The target is a rubrerythrin diiron-binding domain-containing protein from a Planctomycetota bacterium.

Target sequence: MSNGGLFKVSEVVQMAIDEEHNGKLFYGALAERAKSPILRESARRLARQEEYHEKRFTEMRDRLDAPATPESYPGEYANYMNALLAGKTFPSEEGAVKLAQEAESDLHAVSVALLFEKNTLLFLSEMRGLVADRDRATVDELIAEERQHLVDLSNIRTMLAT

Starting binder sequence: NRELRRRLTVLERRVDDAERDEDDDDDDEDDDLFRSLLALFAEAKQAGDPELERAVKEAANRFAEIRKARQ

In silico complex, binder last:
Amino acid sequence: MSNGGLFKVSEVVQMAIDEEHNGKLFYGALAERAKSPILRESARRLARQEEYHEKRFTEMRDRLDAPATPESYPGEYANYMNALLAGKTFPSEEGAVKLAQEAESDLHAVSVALLFEKNTLLFLSEMRGLVADRDRATVDELIAEERQHLVDLSNIRTMLAT
Amino acid sequence: NRELRRRLTVLERRVDDAERDEDDDDDDEDDDLFRSLLALFAEAKQAGDPELERAVKEAANRFAEIRKARQ
């Protein structure tokens, strides 16, 4: 761990873009294969919302000025952030689609969705502290939306189990 | 809980209206309706009212089928 303590804010924003993009693909594929009408409709809604989130983060990335110089942070925090950056829910576009298509059941698919939403919330919470003041309100809006996703999916899981 | 049942009646009426109106393409209204049904389910669960939970789930399923038919 000789170089702990450095990461770029642009890498953090790019990971948000990648996760939202792959989340969109996951939910789109889930909407095609889900057996429950509630999950199918929720997946269609969630795919649209992930697309809007991807756009918002892309606009944020496009406003970032050079330089792409890593910033120094305390080692424990940098280690945490590097672990978080490495812990993708969806490893690739193909992987996101495959996770939805190959889910054993609607309940299993919802469990994957819940993991994605939890990881996204954790990530956005850290990103909020790293972005410029002008972008913080946008991140807060997106956090509020992802919180609602978690609540909705938890209720859907309960509906499916009954 | 009489308040939660009144809210369900209102939402069921909105689902009925959506079913009758073939030209209703307002995604914002549909998103609001579906989210309201999910929120009502959460409140029914918190209130411990299994009959209301079941009724809200049925309304949500019906609305989801209406959305599928318009696809």
């Amino acid at each position: 761990m000789s170089n702990g303590g450095l990461f770029k804010v642009s890498e953090v924003v790019q990971m948000a873009i990648d996760e939202e993009h792959n989340g969109k693909l996951f939910y789109g594929a889930l909407a095609e294969r889900a057996k429950s009408p509630i999950l199918r409709e929720s997946a269609r809604r969630l795919a649209r919302q992930e697309e809007y989130h991807e756009k918002r983060f892309t606009e944020m990335r496009d406003r970032l000025d050079a330089p792409a110089t890593p910033e120094s942070y305390p080692g424990e925090y940098a280690n945490y952030m590097n672990a978080l950056l490495a812990g993708k829910t969806f490893p690739s576009e193909e992987g996101a689609v495959k996770l939805a298509q190959e889910a054993e059941s609607d309940l299993h698919a919802v469990s994957v969705a819940l993991l994605f939403e939890k990881n996204t919330l954790l990530f956005l919470s850290e990103m909020r502290g790293l972005v410029a003041d002008r972008d913080r309100a946008t991140v807060d809006e997106l956090i509020a939306e992802e919180r609602q996703h978690l609540v909705d999916l938890s209720n859907i899981r309960t509906m499916l189990a009954t | 809980n009489r308040e939660l049942r009144r809210r369900l009646t209102v939402l069921e009426r909105r689902v009925d209206d959506a079913e009758r109106d073939e030209d209703d393409d307002d995604d914002d209204e549909d998103d609001d309706l579906f989210r309201s049904l999910l929120a009502l389910f959460a409140e029914a669960k918190q209130a411990g009212d299994p009959e209301l939970e079941r009724a809200v789930k049925e309304a949500a399923n019906r609305f989801a089928e209406i959305r599928k038919a318009r696809q």

Every structure and binding effect described here is computed, and none is measured.

## Positions 35, 41 and 57

What does R35M/F41I/K57T do to the starting design, our first reference? It is predicted to be neutral. In binder helix 2, Met35 removes a positive charge beside target Arg45, but Ile41 largely gives up phenylalanine's contact with target Asn155, Thr158 and Met159. In helix 3, Thr57 loses lysine's hydrogen bonds to the target backbone. These effects may cancel, and the reference stays.

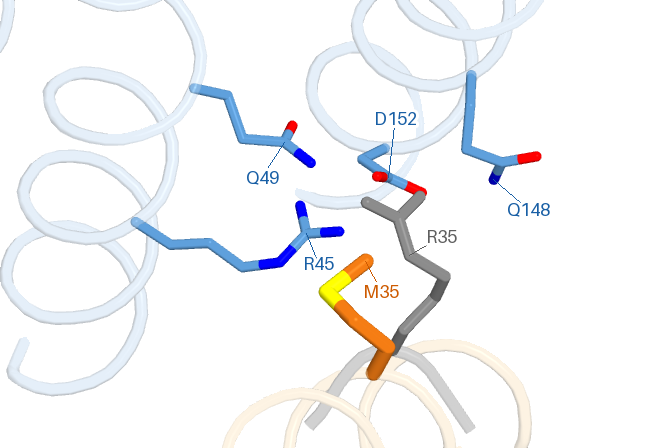
R35M near target Arg45, Gln148 and Asp152, with the old side chain gray, the new one orange and target residues blue. Each close-up shows one of several predicted models, with close polar atoms joined by dashes; the discussion ignores those that don't recur across predictions.

## Positions 42 and 65

How does A42L/E65D fare? It comes out behind in the prediction. Binder Leu42, in helix 2, reaches target Asn155, but binder Phe41 loses that same contact. In helix 3, Asp65 keeps glutamate's charge yet loses its salt bridge to target Arg40, probably because it is shorter.

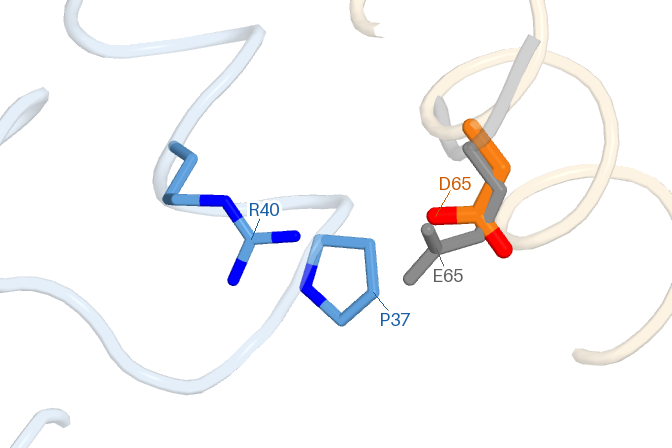
E65D with target Pro37 and Arg40.

## Positions 35, 41 and 65

What about R35L/F41R/E65D? The predicted loss is large. The binder finds no reliable placement on the target, so its new contacts cannot be read. One suspect is binder Arg41, which brings a charge where phenylalanine lay against target Met159, though the other mutations may contribute.

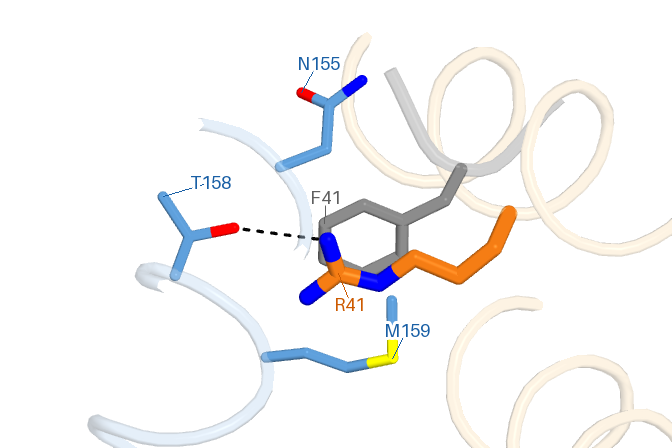
F41R with target Asn155, Thr158 and Met159.

## Positions 41 and 60

Where does F41H/A60L leave us? It is predicted to be beneficial and becomes the reference. Binder His41 keeps only target Met159 from phenylalanine's contacts, while Leu60, in helix 3, extends alanine's contact with target Ile38 to Met159 as well. Binder Asp27, Asp30 and Asp31 also gain salt bridges to target arginines. Added nonpolar contact and charge pairing may both help, but neither mutation can be credited alone.

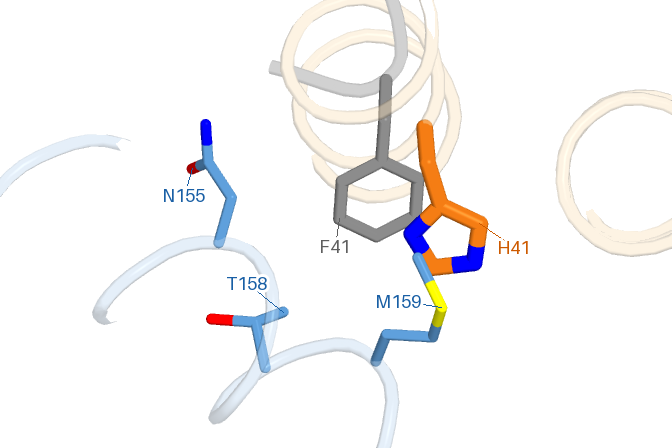
F41H with target Asn155, Thr158 and Met159.

## Positions 30 and 38

What follows from D30N/L38F, both in helix 2? This variant falls far behind in the prediction. Binder Asn30, being uncharged, loses the salt bridge to target Arg45. Binder Phe38 touches target Ile38, Asn155, Ile156 and Met159, a wider spread than leucine managed, but binder Phe34 loses target Ile38 and Ser42. The added ring may crowd its neighbor.

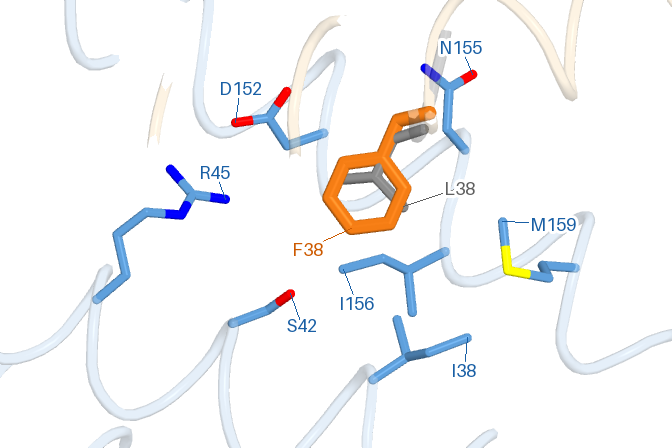
L38F among target Ile38, Ser42, Asn155, Ile156 and Met159.

## Positions 45, 61 and 67

Does K45H/N61H/R67L change the picture? It brings a predicted gain and is the new reference. In binder helix 2, His45 keeps lysine's contacts with target Thr158 and Thr162. In helix 3, His61 adds target Pro37 to asparagine's contact with Ile38, and Leu67 stays against target Glu41 without placing a positive charge near target Arg45. Broader nonpolar contact and less repulsion plausibly contribute together.

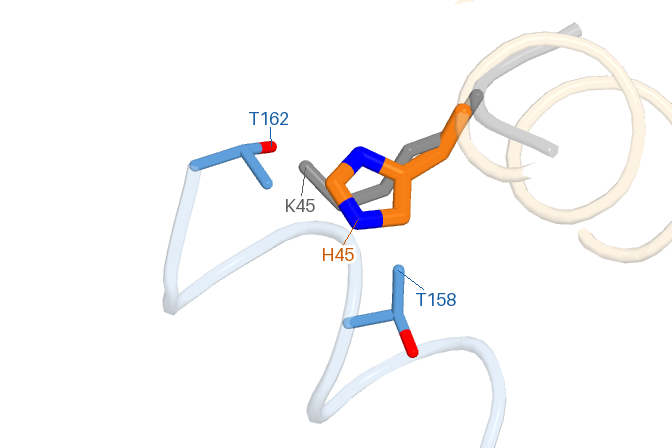
K45H with target Thr158 and Thr162.

## Positions 60 and 65

What happens with L60F/E65F in helix 3? The pair is computed to be unfavorable. Binder Phe60 touches target Ile38 and Met159, where leucine now touches only Ile38, but binder Phe34 loses Ile38. Binder Phe65 finds no lasting partner, whereas glutamate grazed target Pro37 and Arg40. Crowding or an exposed nonpolar ring could be the cost.

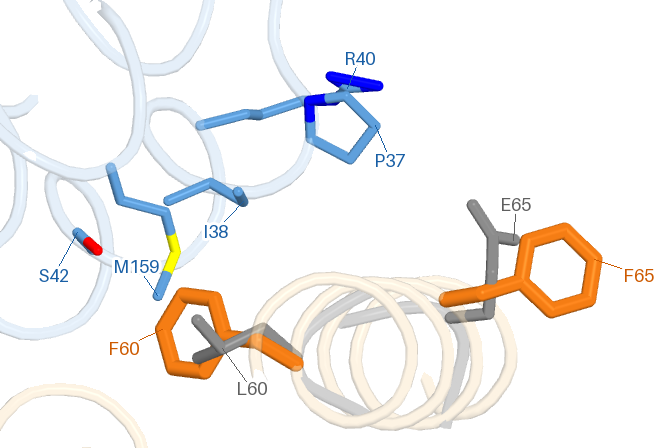
L60F and E65F with target Pro37, Ile38, Arg40 and Met159.

## Positions 35 and 60

And R35I/L60S? The predicted effect is neutral, so the reference stands. Binder Ile35 gives up arginine's salt bridge to target Asp152 but also sheds its repulsion with target Arg45, perhaps an even trade. Binder Ser60 touches target Met159 instead of Ile38. Leucine therefore seems dispensable at 60, at least in this combination.

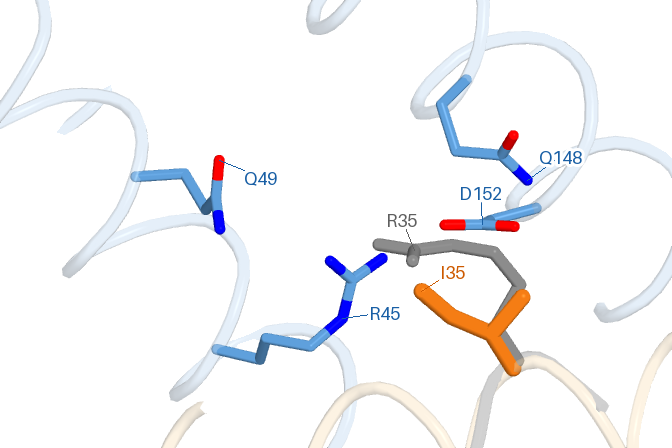
R35I with target Arg45, Gln148 and Asp152.

## Positions 27, 35 and 65

How does D27P/R35K/E65Y compare? It is predicted to diminish binding. Binder Lys35 still touches target Gln148 but loses arginine's salt bridge to Asp152, while Tyr65 settles against target Pro37. Binder Pro27 drops aspartate's faint contact with target Arg48 and, lacking a backbone amide hydrogen, may disturb helix 2.

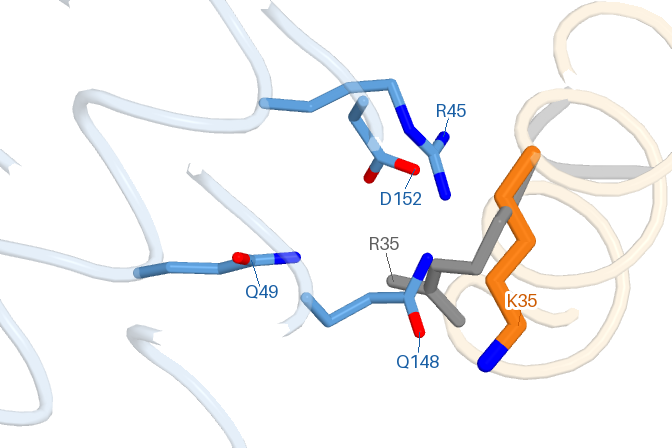
R35K with target Arg45, Gln148 and Asp152.

## Positions 38 and 53

What is the effect of L38M/E53A? It is predicted to be deleterious. Binder Met38 keeps leucine's contact with target Ile156 and adds Asp152, while Ala53, in helix 3, loses glutamate's slight touch on target Thr162. Binder Asp31 also loses its hydrogen bond to target Gln49, and binder Ala42 its contact with target Asn155, hinting at a shift of helix 2.

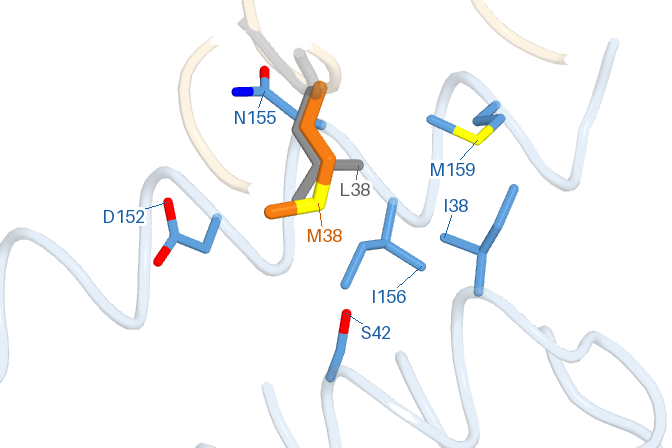
L38M with target Asp152, Asn155 and Ile156.

## Positions 38 and 67

What if the pairing is L38M/L67I? This too is a predicted loss. Binder Ile67 touches target Glu41 just as leucine did. Binder Met38 again adds target Asp152, and the same contacts with target Gln49 and Asn155 disappear. The repetition points toward methionine, whose flexible, unbranched chain may fit less well than leucine.

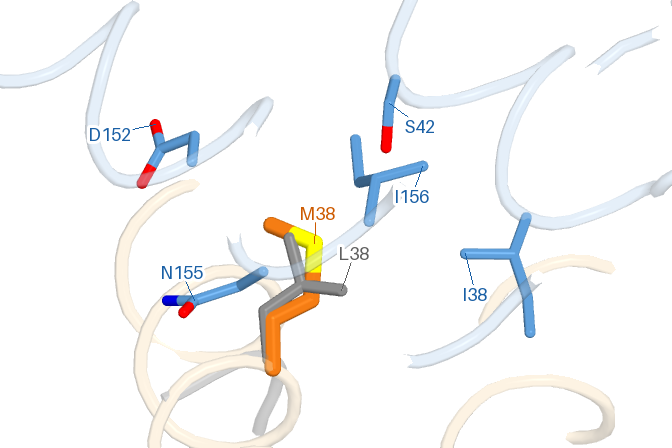
L38M with target Ile38, Ser42, Asp152 and Ile156.

## Positions 34 and 67

Does F34W/L67H make a difference? The prediction is essentially unchanged, and the reference is kept. In binder helix 2, Trp34 covers target Ile38, Glu41 and Arg45 as phenylalanine did, and now hydrogen-bonds to Ser42. Binder His67 keeps target Glu41 and hydrogen-bonds to Arg45. Such bonds may only repay the cost of displacing water.

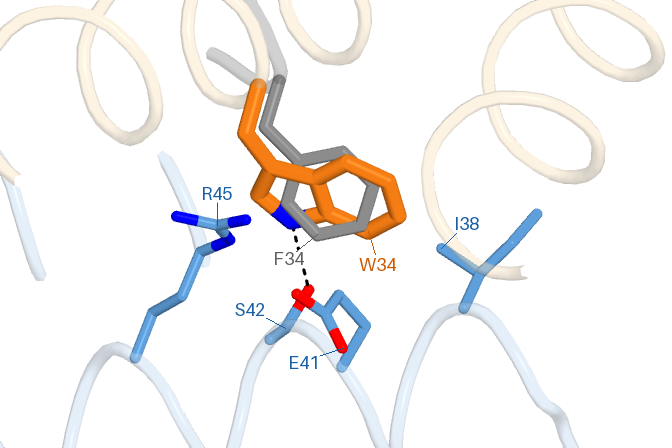
F34W with target Ile38, Glu41, Ser42 and Arg45.

## Positions 38 and 42

What comes of L38Y/A42M? The variant is computed to be strongly unfavorable. Binder Tyr38 hydrogen-bonds to target Ser42 and adds contacts with Ile38 and Asn155, and binder Met42 reaches beyond Asn155 to target Thr158. Yet binder Phe34 loses target Ile38 and Ser42, just as with phenylalanine at 38. A ring here seems to disturb the surrounding fit.

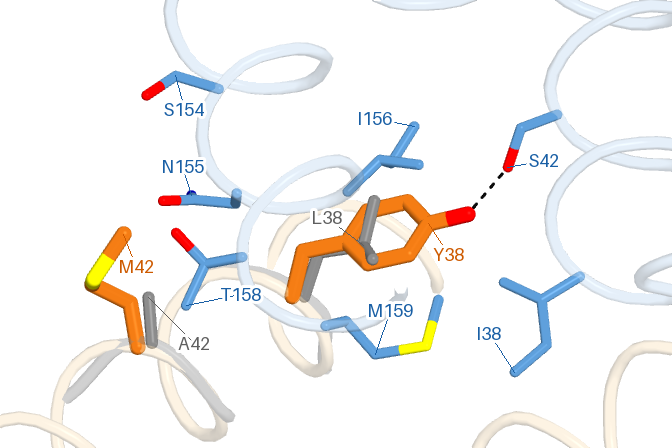
L38Y and A42M with target Ile38, Ser42, Asn155, Ile156 and Thr158.

## Positions 53 and 71

Where does E53L/Q71K land? It comes out behind in the prediction. Binder Leu53 makes no lasting contact, where glutamate brushed target Thr162. At the binder's C-terminal end, Lys71 loosens glutamine's contact with target Arg44, perhaps because both side chains are now positive.

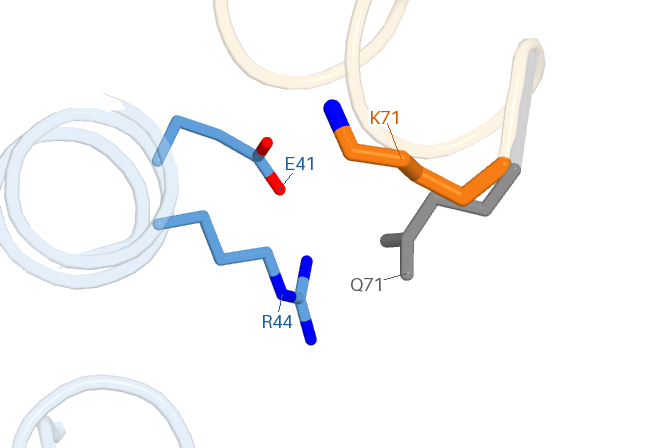
Q71K with target Glu41 and Arg44.

## Positions 39 and 41

What does A39V/H41F do in helix 2? It is computed to be neutral and is not carried forward. Binder Val39, like alanine, only skims target Asn155. Restored Phe41 adds target Thr158 to histidine's contact with Met159. Either ring seems acceptable, which cautions against crediting the earlier gain to histidine.

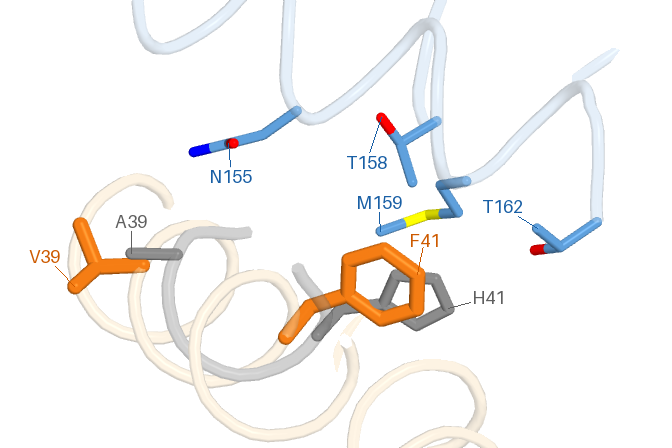
H41F and A39V with target Asn155, Thr158 and Met159.

## Positions 27 and 53

How about D27R/E53D? The prediction is level with the reference, which stays. Binder Arg27 lies against target Arg48 despite their like charges, where aspartate hardly reached it, and binder Asp31 gains a salt bridge to Arg48 that may compensate. Binder Asp53 grazes target Thr162 as glutamate did.

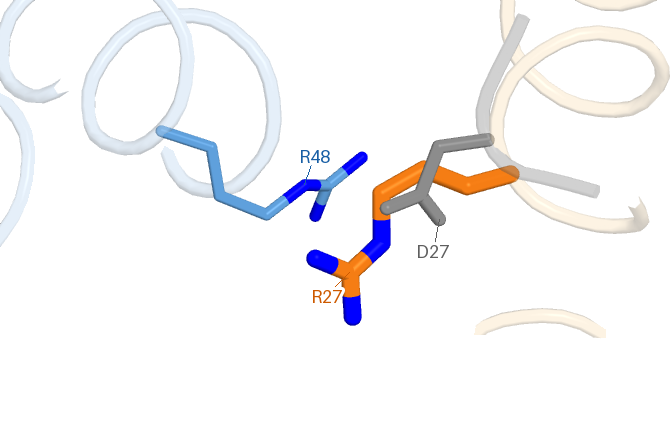
D27R with target Arg48.

## Positions 31 and 57

What does D31E/K57W bring? It is predicted to be deleterious. In binder helix 2, Glu31 keeps aspartate's salt bridge to target Arg45 and hydrogen bond to Gln49, but carries its charge close to target Asp152. Binder Trp57 adds target Ile38 to lysine's contact with Met159, while binder His61 loses Ile38. Repulsion or crowding could be responsible.

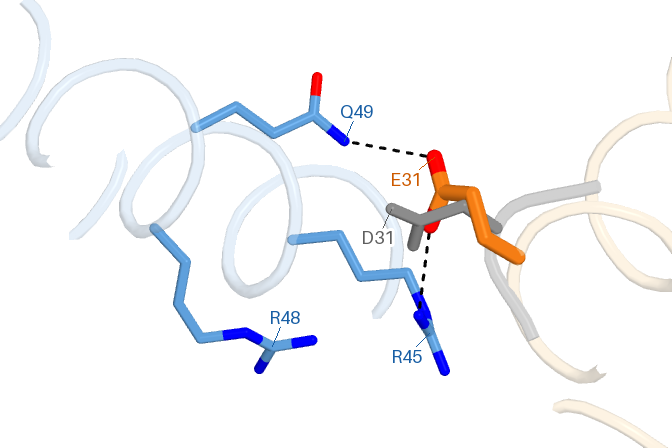
D31E with target Arg45, Arg48 and Gln49.

## Positions 34 and 53

What is the outcome of F34M/E53M? It is predicted to boost binding and becomes the reference. Binder Met53 rests against target Thr162, which glutamate only brushed, and binder Lys57 regains a hydrogen bond to the backbone of target Met159. Binder Met34, however, only grazes target Ile38, Glu41, Ser42 and Arg45, which phenylalanine contacted firmly. Helix 3 may sit better, but the contacts do not fully explain the gain.

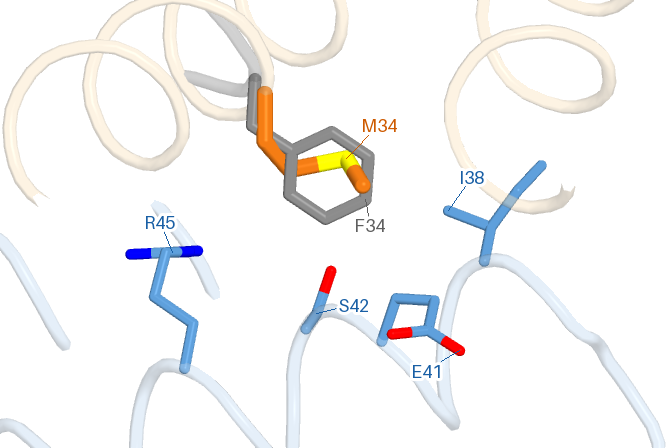
F34M with target Ile38, Glu41, Ser42 and Arg45.

## Positions 38 and 42

How does L38N/A42E turn out? It is a predicted loss. Binder Glu42 keeps alanine's contact with target Asn155 and hydrogen-bonds to Thr158, but binder Asn38 only skims target Ile156, where leucine sat firmly. A polar amide probably suits this largely nonpolar spot poorly.

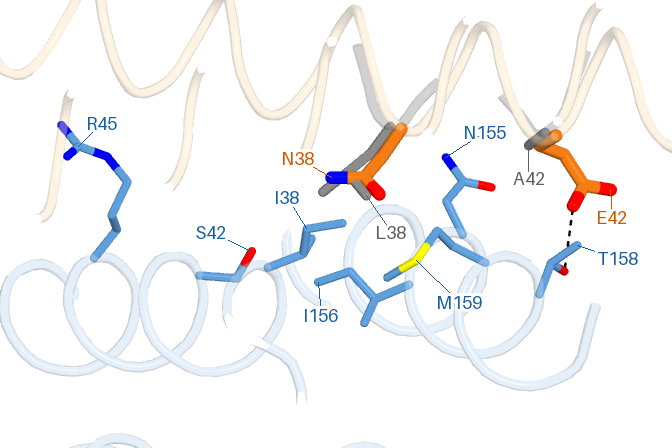
L38N and A42E with target Ile38, Asn155, Ile156 and Thr158.

## The resulting binder

The best design overall carries F34M/F41H/K45H/E53M/A60L/N61H/R67L. It comes out far ahead of the start in the prediction, with a confidently modelled interface.

Final binder sequence: NRELRRRLTVLERRVDDAERDEDDDDDDEDDDLMRSLLALHAEAHQAGDPELMRAVKEALHRFAEILKARQ

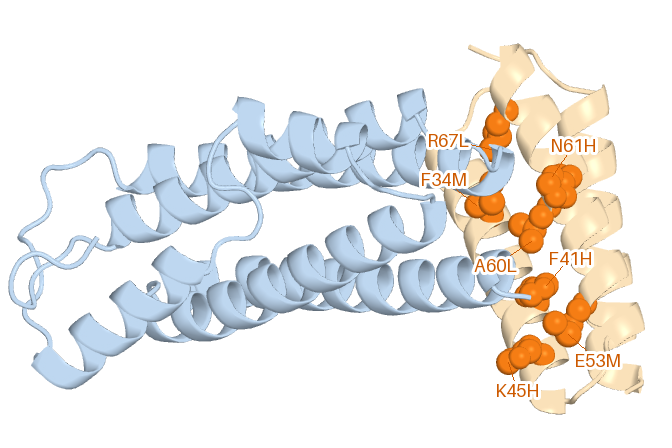
The final complex, with the target pale blue, the binder pale orange and side chains that differ from the start as orange spheres.

What does this target want? The predictions favor nonpolar or ring side chains along target Pro37, Ile38, Ile156, Thr158, Met159 and Thr162. The binder supplies Leu38, histidine or phenylalanine at 41, His45, Met53, Leu60, His61 and Ala64, with Lys57 hydrogen-bonding to the target backbone. Leucine at 38 is the clearest preference: every variant replacing it falls behind, the aromatic ones furthest, although none changes it alone.

At the charged edge, the predictions favor binder Asp31 near target Arg45, Arg48 and Gln49, an uncharged residue at binder 67 and Gln71 beside target Arg44. Binder Arg35 pairs with target Asp152 but seems replaceable, and binder position 34 accepts phenylalanine, tryptophan or methionine.

The predictions argue against enlarging binder Ala42, replacing Glu65, or placing arginine at 41 or lysine at 71, though each change appears only alongside others. Extra contacts often accompany a predicted loss, so a side chain that leaves its neighbors well seated appears to be the better choice.